Engineer: The target is an S-adenosylmethionine decarboxylase family protein from Flavobacterium: MDLPPYSPGLHKLVTLHVGEISKLTNSRGFVAVTNSILKKHELEKVGVAVHDFENESFTISYCLKESHICIHTWPEYNLLNLDVYLQDVEKVRAIIVDYIEYFEAEVIKDFEITR

The starting design is a 71-residue minibinder: QLTIAEFRAIVEQFLAADGESDEDDRDDAYFVLIMLDLVERTGRPLSPTQLELAEIAAEGLLEAIERKRQQ

Co-folded model of the target and the binder:
Amino acid sequence: MDLPPYSPGLHKLVTLHVGEISKLTNSRGFVAVTNSILKKHELEKVGVAVHDFENESFTISYCLKESHICIHTWPEYNLLNLDVYLQDVEKVRAIIVDYIEYFEAEVIKDFEITR
Amino acid sequence: QLTIAEFRAIVEQFLAADGESDEDDRDDAYFVLIMLDLVERTGRPLSPTQLELAEIAAEGLLEAIERKRQQ
Repeated sequence: MDLPPYSPGLHKLVTLHVGEISKLTNSRGFVAVTNSILKKHELEKVGVAVHDFENESFTISYCLKESHICIHTWPEYNLLNLDVYLQDVEKVRAIIVDYIEYFEAEVIKDFEITR
Repeated sequence: QLTIAEFRAIVEQFLAADGESDEDDRDDAYFVLIMLDLVERTGRPLSPTQLELAEIAAEGLLEAIERKRQQ
């Protein structure tokens, strides 16, 4: 069987403003919602690194079977940076919407890289 | 179909039995609780996306409860 042609994926990077600061200091909440998001999109995590800082901000990196999700929160600015990369472009966009809804966020910056 | 009050009771009972559940099952329970608390705090229904994510977690939680009952 011949290998299909490489189809570029999407790396979407967003900065979100989040009014409810408690979600920016709750790494367990992010892990919990991510569990549902991965199930919804039929994605498999193969590893996760979680770090909580003393000011309760957090950073998380997910290794997925198909790529990755990363977040870093800045509670002192009511901001987070989130990036999602997958070969399935529509899933990347849908996942960003899922997180925007969880965080009840306003999009401040939105950047896409096809790769 | 379960009501919001029935889901909250199930979630609270599951979390109170802490220590025998898989981490993913506990995350499902925790997410359902977050969404129930959001509804109570705001007085508004979940958005369609929030509801879909909450239902996925609730289904996982209900499956976990059934597995535990069969052991």

How does it sit?

Analyst: Every structure and binding outcome here is a prediction from a modeled interface, not a measurement. On the binder's second helix, Y30 lies against target R28 and G29, F31 against A32, V33 and Y102, and D24 and D28 pair with target K45 and K39. On its third helix, L53 and I56 cover target S36, I37, K39 and K40, while binder S47, T49 and Q50 gather around target E101.

Engineer: What does D27R/T49V do?

Analyst: It underperforms the starting design, our parent, by a wide margin in silico. Binder D27 originally rests on target A32, and T49 on D98 and E101. The mutant cannot be placed reliably, so its contacts offer no explanation.

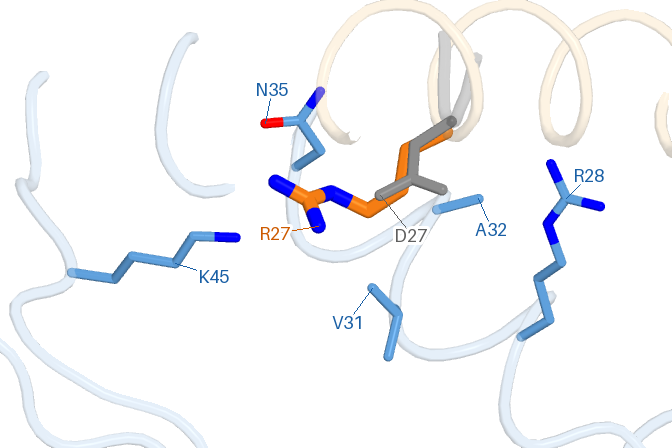
D27R overlaid on the parent's pose near target R28 and A32, with the old side chain gray, the new one orange and target residues blue. Dashes in these pictures mark polar contacts in a single prediction; the text follows the consensus of the predictions, so the two can differ.

Engineer: And L53A/I56Y?

Analyst: A far weaker binder is expected, with no dependable pose. Alanine probably gives up L53's packing against target S36 and I37, while tyrosine may be too bulky beside K39 and K40.

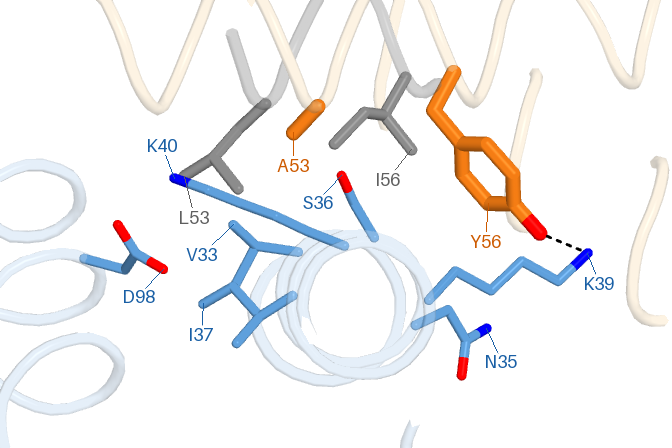
L53A/I56Y beside target S36, I37, K39 and K40.

Engineer: How about D24S/Q50H/I56A?

Analyst: It underperforms badly in silico, and its placement is uncertain. The substitutions put at risk a salt bridge to target K45, a hydrogen bond to the E101 backbone and I56's packing, so none can be blamed alone.

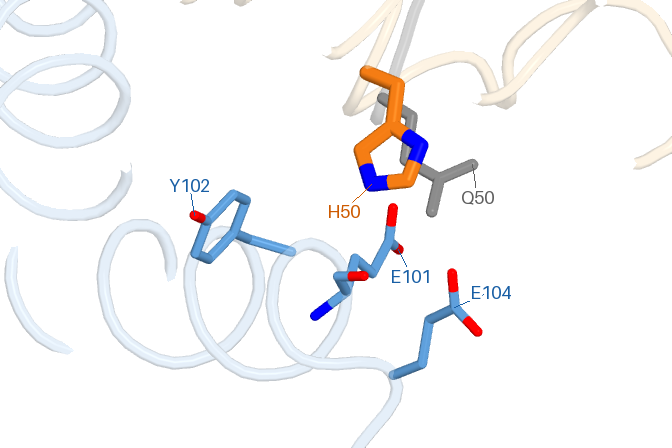
Q50H near target E101, Y102 and E104.

Engineer: What comes of R41K/Q50S/L53K?

Analyst: This mutant is expected to bind far more weakly. In the parent, these positions touch target E20, E101 and I37, respectively. No trustworthy pose emerges, but putting a charge where leucine packs is plausibly costly.

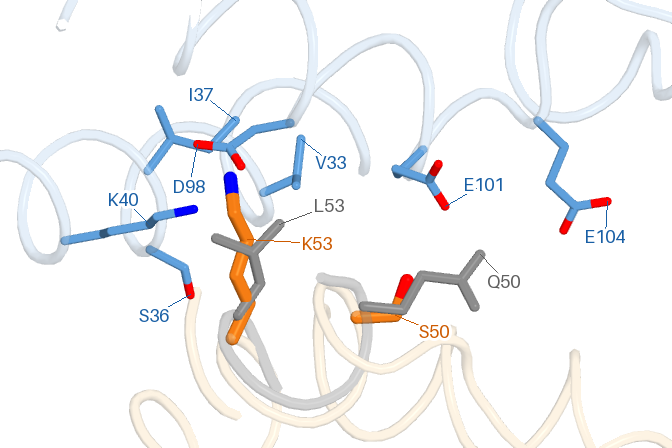
L53K and Q50S overlaid on the parent's pose near target S36, I37 and E101.

Engineer: And F31W/I34L/L38Q?

Analyst: It outperforms the parent in silico and replaces it. W31 keeps phenylalanine's partners, and residue 34 still only grazes the target. Q38 trades leucine's packing on target E104 for a hydrogen bond to K23, and binder R44 gains a salt bridge to E104. Glutamine may suit that charged patch better, though its effect is not isolated.

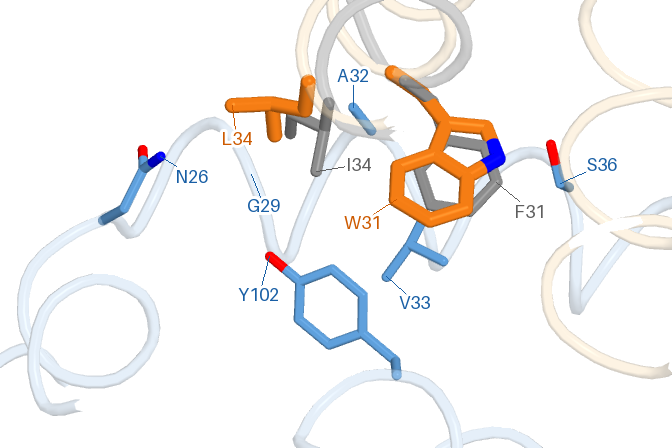
F31W and I34L near target G29, A32, V33 and Y102.

Engineer: From that parent, what does R26H/L34V/S47A give?

Analyst: A much weaker binder is predicted. Residue 26 still brushes target R28, but V34 loses leucine's light touch, and A47 lacks the hydroxyl that bonds to target E101. Binder T49 also leaves D98, so several small losses may add up.

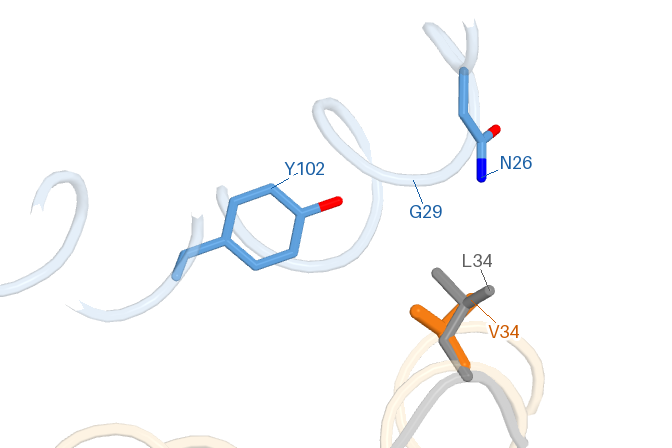
L34V near target N26, G29 and Y102.

Engineer: How does R41Y/T49N fare?

Analyst: In silico, it underperforms heavily. Y41 loses the salt bridge to target E20, while N49 adds hydrogen bonds to target K40 and D98. Those may not repay the cost of stripping water from polar groups.

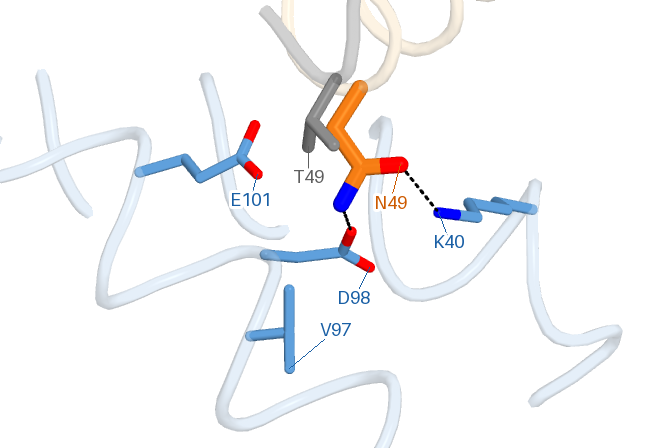
T49N among target K40, D98 and E101.

Engineer: What about Y30M/L34Y/E52A?

Analyst: It is level with the parent in silico and is not kept. M30 loses the hydrogen bond to target N26 and the neighboring packing, and A52 loses the salt bridge to K40. Y34 now reaches target S22 and K23, and binder E23 pairs with R28, which may compensate.

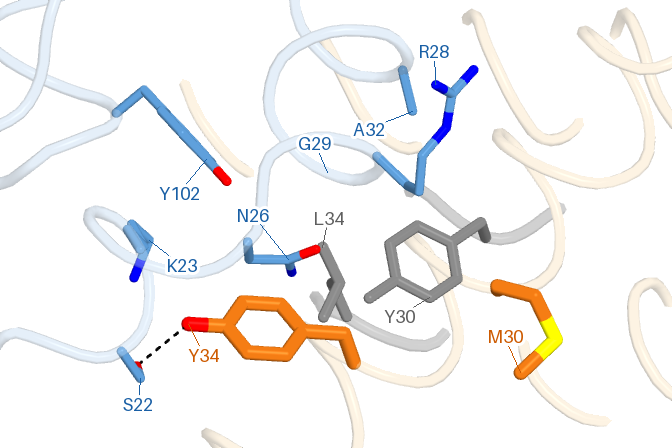
L34Y and Y30M near target S22, K23, N26 and R28.

Engineer: And Q38E/I56L?

Analyst: That is expected to be a weaker binder. E38 turns the hydrogen bond with target K23 into a salt bridge but sits near the like-charged E104. L56 keeps only target K40, losing S36 and K39, which suggests that isoleucine's branching fits better.

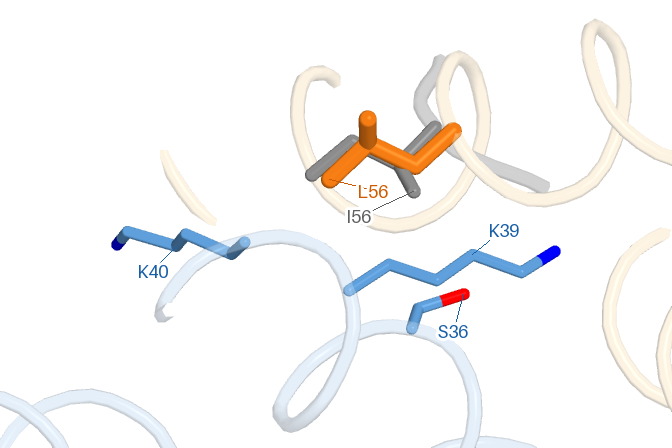
I56L beside target S36, K39 and K40.

Engineer: What happens with L34V/E52R/A57E?

Analyst: It underperforms severely in silico, with no reliable pose. L34 and A57 touch the target only lightly in the parent, whereas E52 pairs with target K40. Reversing that charge could turn attraction into repulsion.

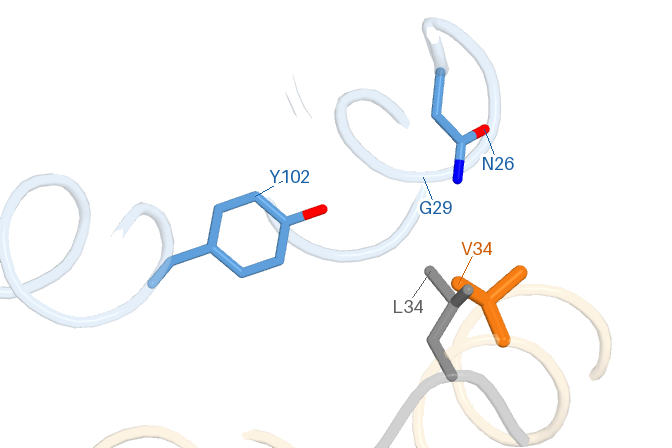
L34V alongside target N26, G29 and Y102.

Engineer: How about W31F/L62I?

Analyst: It is expected to be a stronger binder and becomes the parent. F31 meets the same target residues as tryptophan, and binder M35 now settles against Y102, perhaps because the smaller ring leaves room. Residue 62 has no lasting target contact before or after, so any contribution is probably indirect.

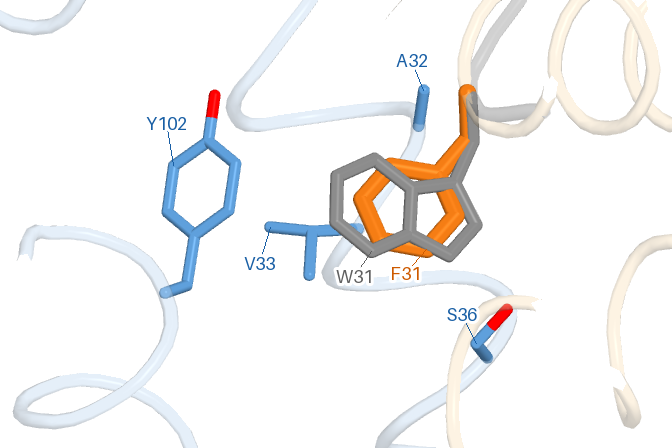
W31F against target A32, V33 and Y102.

Engineer: What does Q50V/L53K do to that parent?

Analyst: Predicted binding is far weaker, and the pose is unresolved. Valine cannot reproduce glutamine's hydrogen bond to the target's E101 backbone, and lysine again seems a poor replacement for leucine beside target I37.

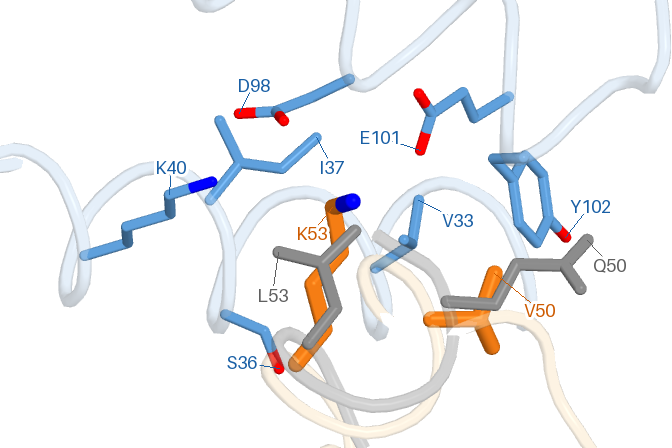
Q50V/L53K near target S36, I37 and E101.

Engineer: And D24N/S47Q/L53W?

Analyst: The mutant underperforms in silico. N24 reduces the salt bridge with target K45 to a hydrogen bond, and Q47 lets go of E101. W53 spreads further, reaching target V33 and Y102, but binder F31 and M35 lose Y102, and Q38 loses K23. The large ring may disturb the second helix's seating.

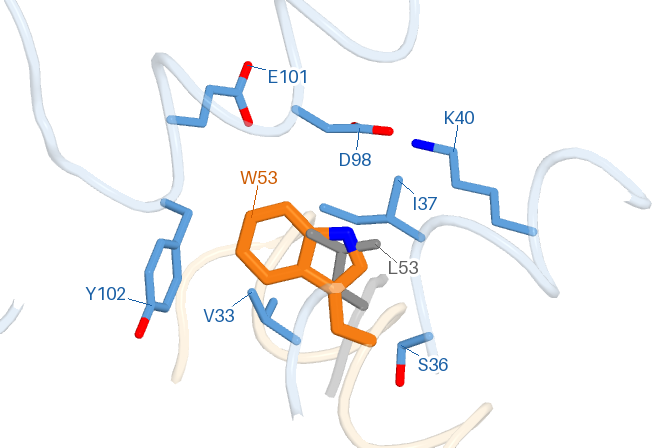
L53W among target V33, S36, I37 and Y102.

Engineer: Where does Y30Q/I56S land?

Analyst: It is expected to be a much weaker binder. Q30 rests on target A32 instead of N26, R28 and G29, and S56 merely skims K39. Both helices give up packing, which likely explains the drop.

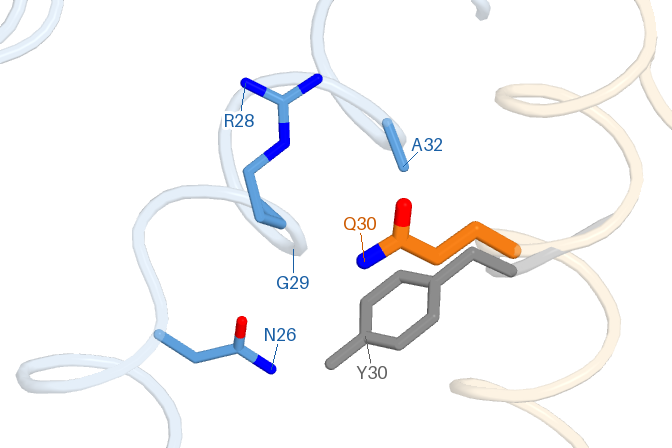
Y30Q near target N26, R28, G29 and A32.

Engineer: What about D24Q/I56L/A57E?

Analyst: It greatly underperforms in silico. Q24 loses the salt bridge to target K45, and L56 again holds only K40. E57 gains hydrogen bonds to target S36 and a salt bridge to K39, apparently without making up the difference.

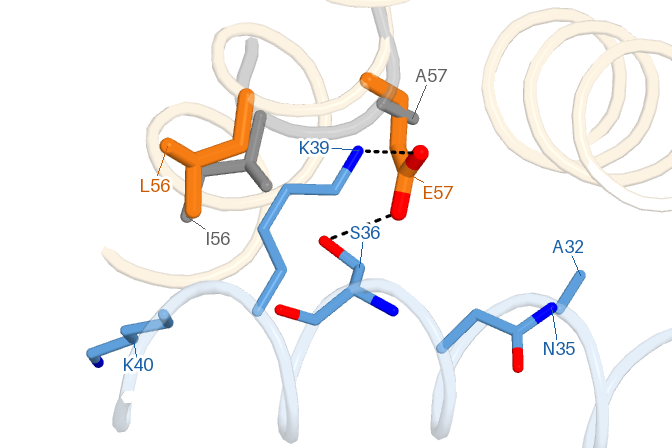
I56L and A57E beside target S36, K39 and K40.

Engineer: And Q38F/R41P?

Analyst: A weaker binder is expected. F38 leans on target K23 without glutamine's hydrogen bond, and P41 loses a faint contact with E20. Proline may also strain the binder's helix.

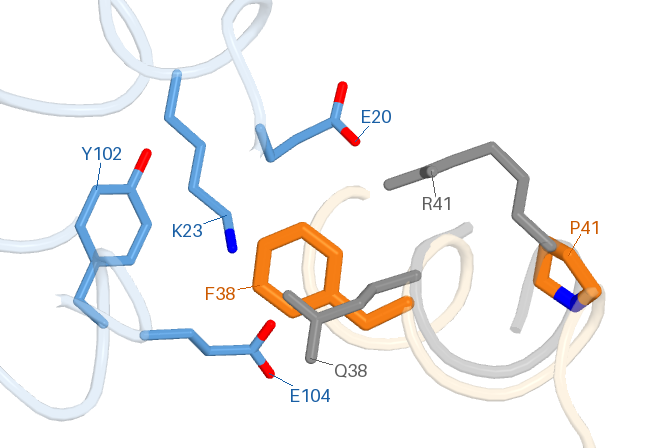
Q38F/R41P near target E20, K23 and E104.

Engineer: How does R44Q/E52D compare?

Analyst: It roughly matches the parent in silico, so the parent stays. The shorter D52 stops packing against target K40 but keeps the salt bridge. Q44 loses the pairing with target E104, which appears dispensable.

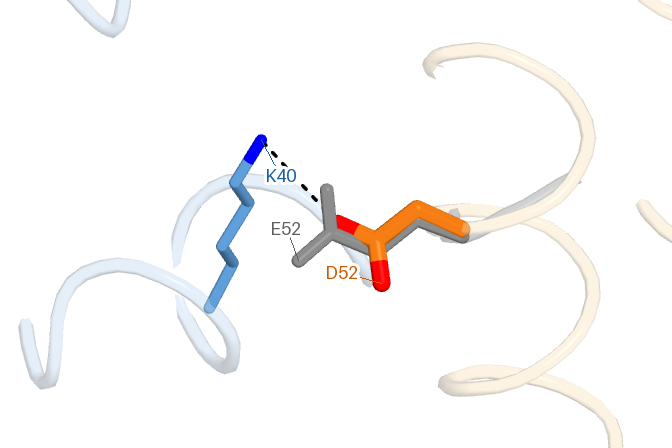
E52D beside target K40.

Engineer: What does R26K/R44Y do?

Analyst: Expected binding is about the same, and neither substitution is kept. K26, like arginine, hardly reaches target R28. Y44 drops the salt bridge to target E104, again at no evident cost.

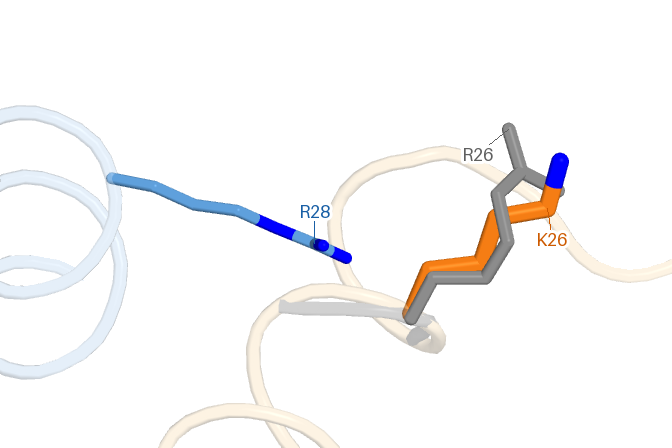
R26K near target R28.

Engineer: Which design is best overall?

Analyst: The one carrying I34L/L38Q/L62I, with F31 restored, which far outperforms the start in silico and has a confidently modeled interface: QLTIAEFRAIVEQFLAADGESDEDDRDDAYFVLLMLDQVERTGRPLSPTQLELAEIAAEGLIEAIERKRQQ

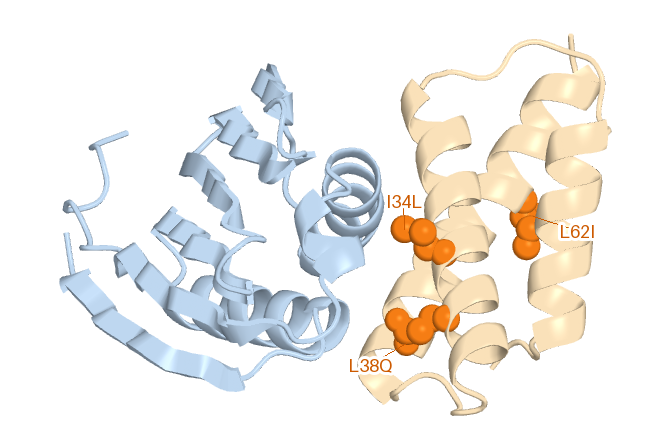
The final complex, with the target pale blue, the binder pale orange and the I34L/L38Q/L62I side chains as orange spheres.

Engineer: So what does this target want from a binder?

Analyst: The substitutions come in groups, so single-position preferences are inferences. The predictions favor a closely fitted hydrophobic center: binder F31 and M35 against target Y102, L53 on S36 and I37, and I56 across S36, K39 and K40. Around it, they favor acids at binder 24, 28 and 52 facing target lysines, glutamine at 38 for target K23, and S47, T49 and Q50 around target E101. Tyrosine at binder 30 looks useful, although a mutant with tyrosine at 34 manages without it or E52. Binder position 44 is tolerant.

They disfavor shrinking, charging or enlarging L53, and every mutant that replaces I56, even with leucine, underperforms in silico. They also argue against a positive charge facing target K40, and against adding polar contacts at the expense of the central packing.